Interviewer: The target is the bacterial RQC P-site tRNA stabilizing factor: MAKGNSRGEDVRLDKFLQLSRLVKRRVSAREACRGGRVQVNGRIARPGREVKVGDEITLIWGRKALTVKVLALPERSIPASQAKTLYSIIGEESIPSPEYQDFS

The starting nanobody, numbered sequentially along its chain, is: QVQLQESGGGLVQAGGSLRLSCAASGSDVSRLAVGWYRQAPGKQRELVAVIVFALTEYADSVKGRFTISRDNAKNTVYLQMDSLRPEDTAVYYCNAKELRRGGQEYWGQGTQVTVSS

Folding the sequences together gives this model.
């Protein structure tokens, strides 16, 4: 059994978002990336962007921006109960909307 | 510490155009939620446009007339205002919000826009 954490350990952004359950379906993760709703390390990222441990990912979902730090990169799907071990939440902020003026 | 400096306000006739600029320092505007607010005399401050990442949103009163954009190389956010109306008369403020834990909100000093009939 080759144990090389081979040079193929690159995990695509859309796959990581699905595996971590930050986005339920990979198609939706690709759509979020293509729509410019996802940044990696402060730059809008395409679905195929390589993700590495230590990367900071910001995802816009609804009226919120969620920023996570990548802690682990699985090669296979993991149980939903363990998905949150792949990242730590380092920020969660409300996005102002002209349709709903924020009271805070 | 983020600092914002607005420019581009002035007096313009109805139907005219102005472009407001919000030059930022201390953080990349590409990482921020940046909005333009306006406040007319005797009225509450209202958000008219916001840009975050590749997303933009507009108040109904300005849709089709105002365009928010960002130039990352100049670290500047713009509000292009076309087909101006007297009701657009207000002080316009740039606002930036950090999207990280402990992040802060910053305001510029404001720039006056006056639309004459």
């Amino acid at each position: 059994m080759a144990k090389g954490n081979s040079r193929g350990e690159d995990v695509r952004l859309d796959k990581f978002l699905q595996l971590s359950r930050l986005v339920k379906r990979r198609v939706s993760a690709r759509e979020a990336c293509r729509g410019g709703r996802v940044q990696v390390n402060g730059r809008i990222a395409r679905p195929g962007r390589e993700v590495k441990v230590g990367d900071e990912i910001t995802l816009i979902w609804g009226r919120k921006a969620l920023t996570v730090k990548v802690l682990a990169l699985p090669e296979r799907s993991i149980p939903a109960s363990q998905a949150k071990t792949l990242y730590s939440i380092i920020g969660e902020e409300s996005i102002p909307s002209p349709e709903y003026q924020d009271f805070s | 510490q983020v600092q914002l400096q607005e420019s581009g306000g002035g007096l313009v006739q109805a139907g005219g155009s102005l472009r407001l600029s919000c030059a930022a320092s201390g953080s990349d505007v590409s990482r921020l939620a940046v909005g333009w607010y306006r406040q007319a005399p005797g009225k509450q401050r209202e958000l008219v446009a916001v840009i975050v990442f590749a997303l933009t949103e507009y108040a109904d009163s300005v849709k089709g007339r105002f365009t928010i954009s960002r130039d990352n190389a100049k670290n500047t956010v713009y509000l292009q205002m076309d087909s101006l109306r007297p009701e657009d008369t207000a002080v316009y403020y740039c606002n930036a919000k950090e999207l990280r834990r402990g992040g802060q909100e910053y305001w510029g000093q404001g720039t006056q826009v006056t639309v004459s009939s």

Every structure and binding verdict here comes from prediction rather than measurement.

The first round is L99Y, in CDR3. The leucine rests against target A65, and its backbone hydrogen-bonds to target T67. Is the swap predicted to be an improvement?

Designer: No, a step backward. Tyrosine keeps those contacts and adds target T58, but binder A54 loses its hold on target G36, and binder D60 nears the like-charged target E99. The larger ring may shift the whole nanobody. We keep the starting sequence as the working design.

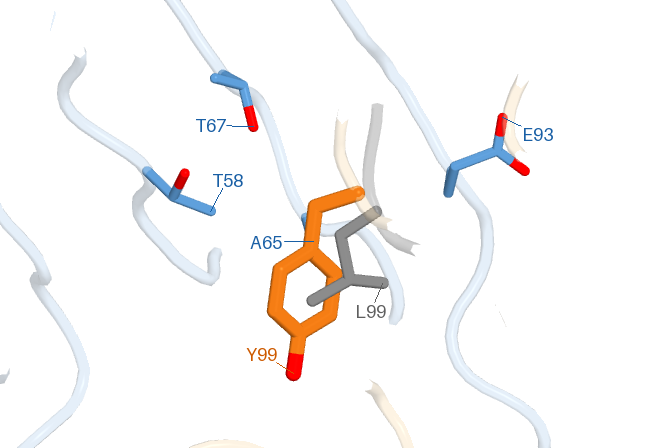
L99Y beside target T58, A65, T67 and E93, with the old side chain gray, the new one orange and target residues blue. The close-ups each come from a single predicted structure, whose polar contacts are dashed; the text goes by what most predictions agree on, which may be fewer bonds.

Interviewer: In CDR2, L55 lies against target R37 and I60. Is predicted binding stronger or weaker with L55A?

Designer: Weaker. Alanine only grazes R37 and misses I60, while binder R31 loses its hydrogen bond to the backbone of target N41. A methyl group is probably too short to replace leucine's nonpolar packing.

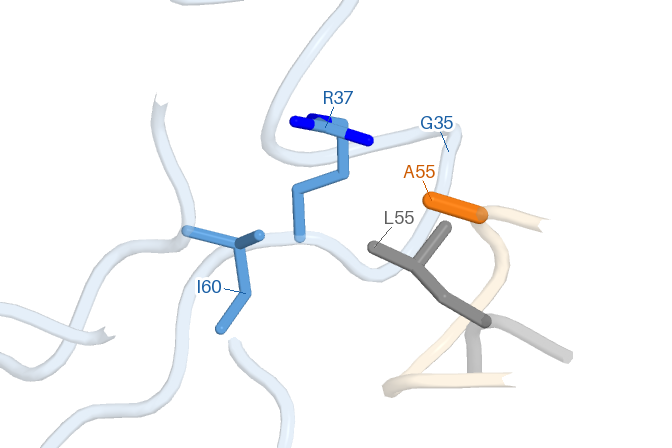
L55A with target G35, R37 and I60.

Interviewer: Y58, also in CDR2, just brushes target P98. Does Y58F leave predicted affinity intact?

Designer: Yes. Phenylalanine brushes P98 in the same way, so the hydroxyl seems to contribute little. With no gain, the tyrosine stays.

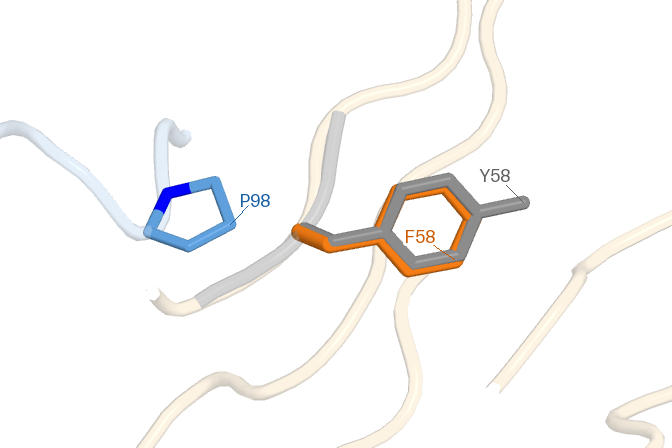
Y58F with target P98.

Interviewer: L55H puts histidine where leucine meets target R37 and I60. Is that expected to improve on the working design?

Designer: No, it sets it back. Histidine reaches R37 but not I60. Binder R31 slips off target N41 and G42, and the salt bridge from binder E57 to target R63 breaks. A flat, polar ring seems a poor substitute for leucine's branched hydrocarbon.

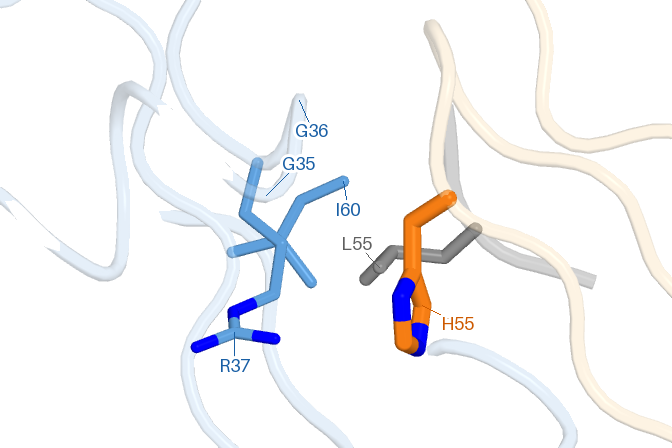
L55H with target G35, G36, R37 and I60.

Interviewer: In CDR1, S30 hydrogen-bonds to target Q39 through its backbone. Does S30W come out stronger or weaker in the prediction?

Designer: Much weaker. Tryptophan leans on target G42, but the Q39 bond disappears, along with the bond from binder R31 to target N41 and the contact of binder A54 with target G36. Its bulk probably pries CDR1 and CDR2 away.

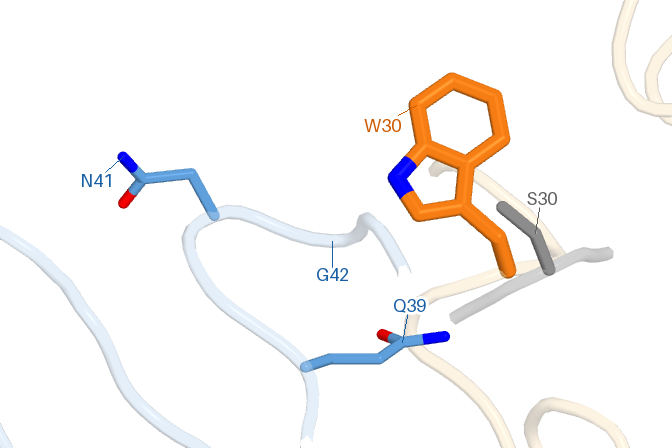
S30W with target Q39, N41 and G42.

Interviewer: Does predicted affinity hold up with L55Y, which replaces the leucine against target R37 and I60?

Designer: No, it drops. Tyrosine also keeps R37 and loses I60. Binder Q44 picks up target F103, but binder E57 approaches the like-charged target E99, and CDR3 loses backbone bonds to target T67 and I90. Size alone apparently cannot replace leucine's shape.

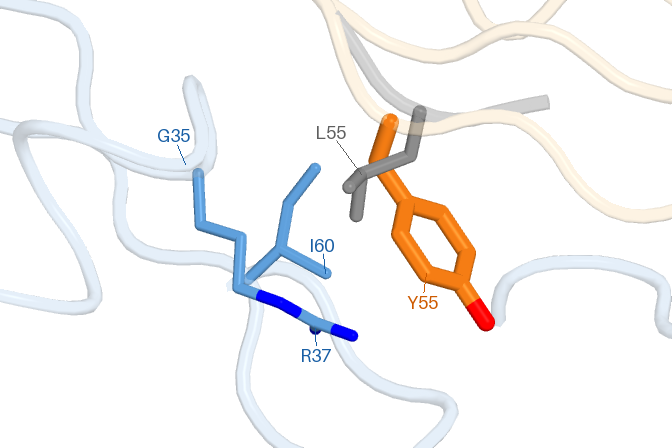
L55Y with target G35, R37 and I60.

Interviewer: A33, in CDR1, has no consistent contact with the target. Is A33I a predicted improvement?

Designer: Yes. Isoleucine reaches target I95 and P96, and covering that nonpolar patch likely explains the gain. It comes despite some costs: binder A54 loses its backbone bond to target G36, binder L99 leaves target A65, and binder D60 nears target E99. The working design now carries A33I.

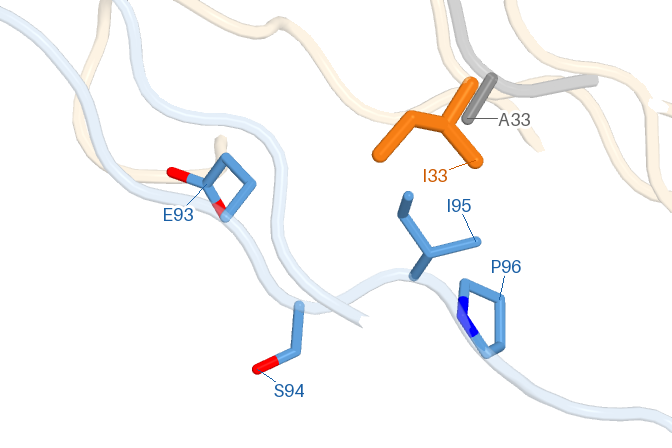
A33I with target E93, S94, I95 and P96.

Interviewer: E98, in CDR3, only skims target E93. With E98N, is modelled binding stronger or weaker?

Designer: Neither; about equal. Asparagine skims E93 too. Removing an acid near another acid could help in principle, but these are probably too loosely associated to matter. E98 remains.

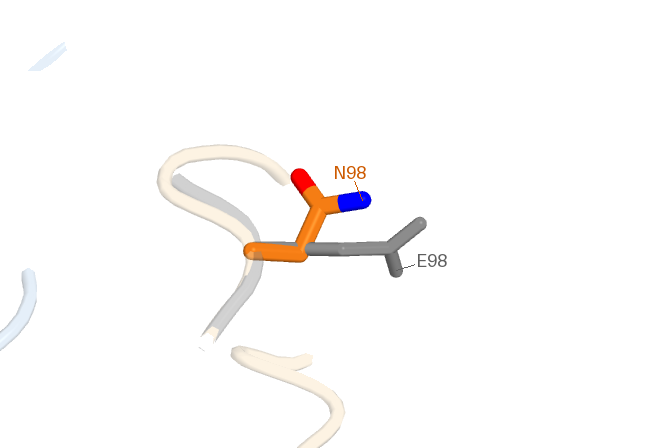
E98N, with no target residue near enough to be drawn.

Interviewer: S30G removes the serine side chain where the backbone bonds to target Q39. Is affinity expected to stay intact?

Designer: Yes, it is about the same. Glycine keeps the Q39 bond, which needs no side chain. The swap is not adopted this round.

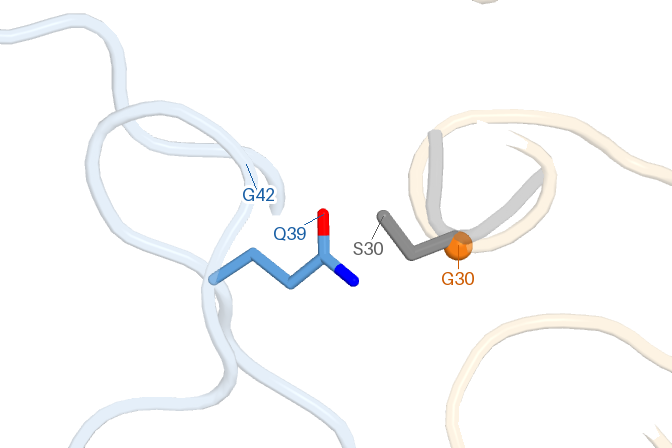
S30G with target Q39 and G42.

Interviewer: V50, in CDR2, sits against target P98. Does the prediction put V50Y ahead of the working design?

Designer: No, far behind. Tyrosine touches target I95 and P96 as well as P98, but binder V52 loses I95. The ring probably crowds a patch that binder I33 and V52 already cover, so extra contact need not mean a better fit.

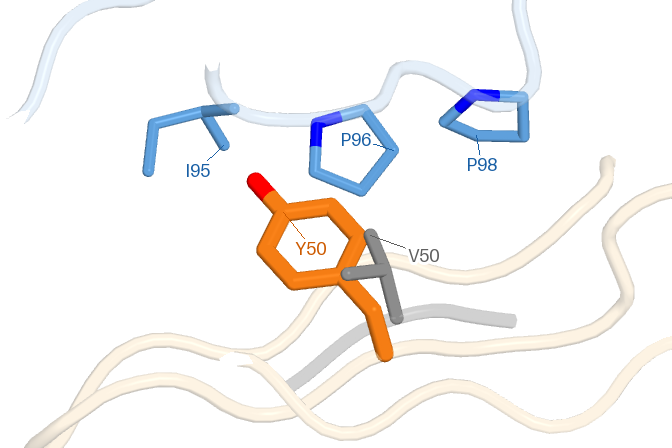
V50Y with target I95, P96 and P98.

Interviewer: F53, in CDR2, spreads across target R37, Q39, T58 and I60. Is F53A predicted to bind more strongly or more weakly?

Designer: More strongly. Alanine retains only Q39, but binder A54 regains its backbone bond to target G36, and binder R31 settles against target N41 and forms a salt bridge with target E56. The ring may have been holding the neighboring residues off the surface. F53A joins A33I in the working design.

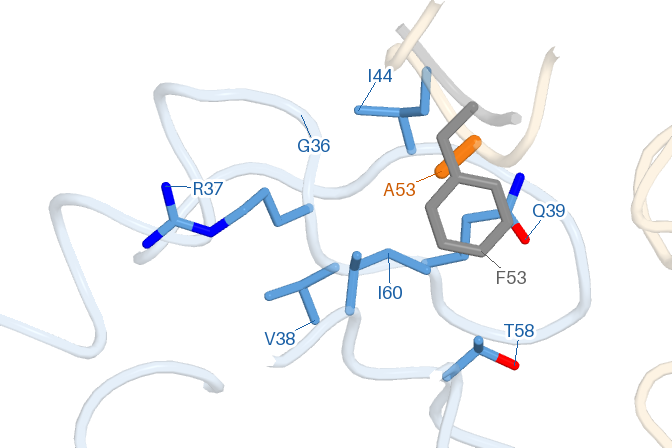
F53A with target G36, R37, Q39, T58 and I60.

Interviewer: Next door, V52 nestles against target I60 and I95. Does V52Y preserve predicted affinity?

Designer: No, it falls. Tyrosine touches the same isoleucines, and binder I33, L99 and R100 gain some packing. However, binder S30 loses a hydrogen bond to target G42, and binder R31 lets go of target N41. The ring likely tilts CDR1 away, so valine stays.

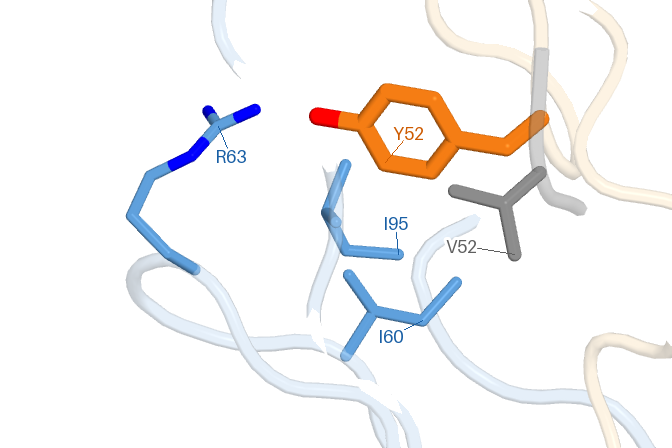
V52Y with target I60, R63 and I95.

Interviewer: A53 now touches just target Q39. Would A53N be a predicted improvement?

Designer: No, roughly equal. Asparagine hydrogen-bonds to Q39 and to the backbone of target R37 and T58, and it reaches target I60. Those bonds may only repay the cost of stripping water from its amide. We keep alanine.

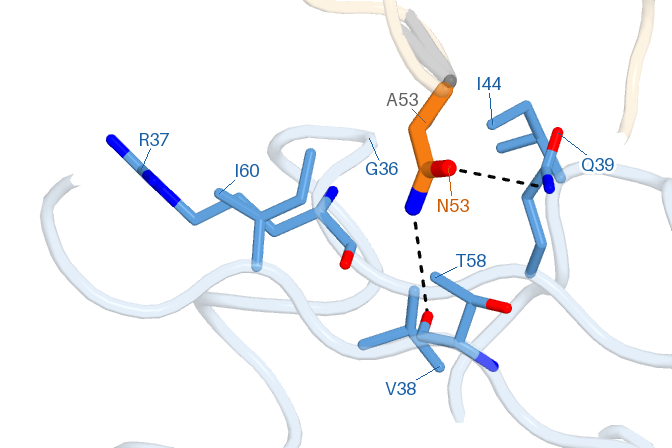
A53N with target R37, Q39, T58 and I60.

Interviewer: G103, in CDR3, makes a backbone hydrogen bond to target E93. Is computed binding stronger or weaker with G103Y?

Designer: Neither. The bond goes and tyrosine hardly meets E93, while binder R100 gains packing against target E56 and I90. The changes may cancel out, and glycine stays.

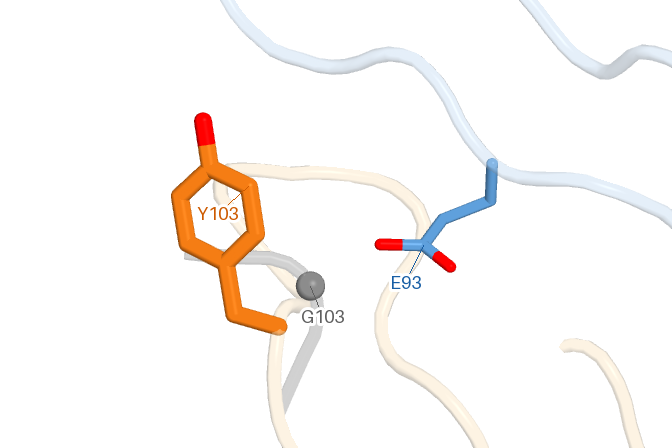
G103Y with target E93.

Interviewer: L55D brings a negative charge to the leucine's place by target R37 and I60. Does expected affinity survive?

Designer: No, it declines. Aspartate scarcely reaches R37, forms no salt bridge and loses I60. The pose shifts: binder R31 takes over the Q39 bond from binder S30, and both lose their bonds to the target's N41–G42 loop. Like the other replacements here, it seems unable to supply leucine's nonpolar fit.

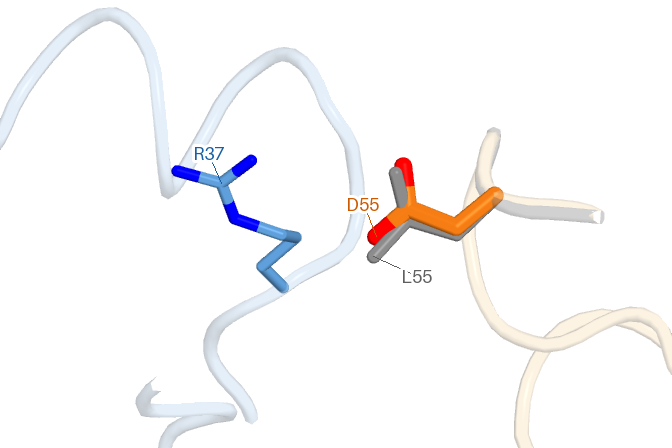
L55D with target R37, the old binder overlaid on the new pose.

Interviewer: In the working design, S30 bonds to target Q39 and also touches and hydrogen-bonds to target G42. Is S30K predicted to do better?

Designer: No, worse. Lysine keeps the Q39 bond and still touches G42, but loses the hydrogen bond there and brings its positive charge near target R43. Binder R31 also loses packing on target N41. Repulsion and added length are both plausible causes.

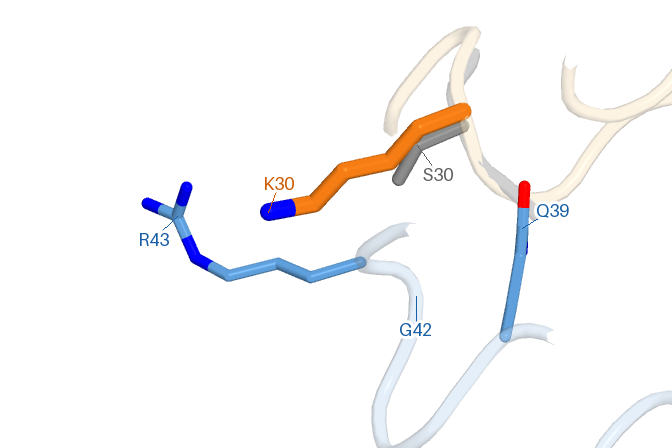
S30K with target Q39, G42 and R43.

Interviewer: Now S30G again, with F53A in place and the serine engaging target Q39 and G42. Is predicted binding stronger or weaker?

Designer: Stronger, and the swap is kept. Glycine holds the Q39 bond but gives up G42, and binder R31 loses G42 and its hydrogen bond to N41. In exchange, binder D28 forms a salt bridge with target R43, and binder N72 packs against that arginine. Glycine may let the loop settle toward R43. The same swap was neutral before F53A, so its value appears to depend on its surroundings.

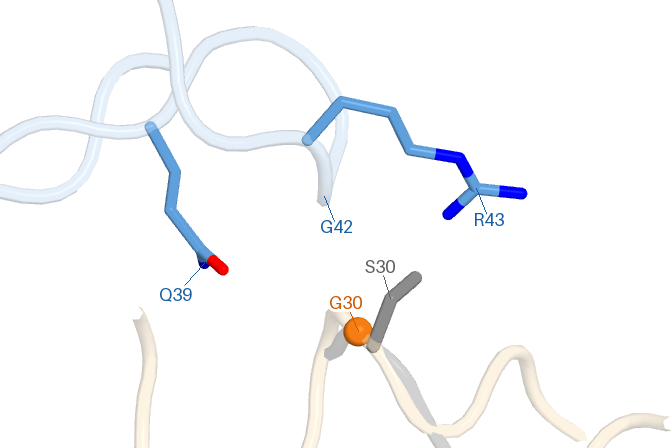
S30G with target Q39, G42 and R43.

Interviewer: Which design comes out best overall?

Designer: The one with S30G/A33I/F53A. It is predicted to bind far better than the start, with a confidently modelled interface: QVQLQESGGGLVQAGGSLRLSCAASGSDVGRLIVGWYRQAPGKQRELVAVIVAALTEYADSVKGRFTISRDNAKNTVYLQMDSLRPEDTAVYYCNAKELRRGGQEYWGQGTQVTVSS

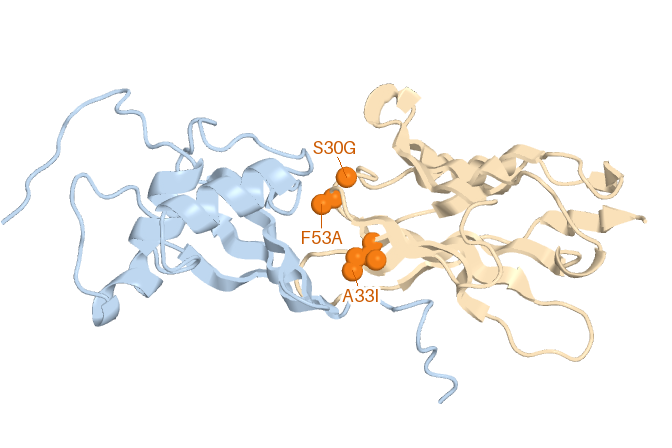
The whole final complex, with the target pale blue, the binder pale orange and the side chains that differ from the start as orange spheres.

Interviewer: What does this target want from a binder?

Designer: The predictions favor compact, nonpolar side chains against target I60, I95, P96 and P98, supplied by binder L47, V50, V52 and L55. L55 ends up against I95, and it outperformed every replacement tried. Isoleucine is favored over alanine at binder 33, although its direct contacts do not persist in the final model.

Along target G36 to R43, they favor small residues: glycine at binder 30, and alanine or asparagine at 53. Backbone hydrogen bonds carry much of the interface, joining binder G30 to target Q39 and binder A54 to target G36. Binder L47, K97, L99 and R101 likewise bond with target Q101, S94, T67 and I90, respectively.

Complementary charges complete the modelled fit. Binder D28 pairs with target R43, binder R31 and R100 with target E56, binder E57 with target R63, and binder K63 with target E99.

The swaps to avoid are large aromatic rings at binder 30, 50, 52, 55 and 99, a return to phenylalanine at 53, short or polar residues at 55, and lysine at 30, beside target R43. Overall, the predictions favor side chains that fill the available space while letting the neighboring backbone lie close to the target.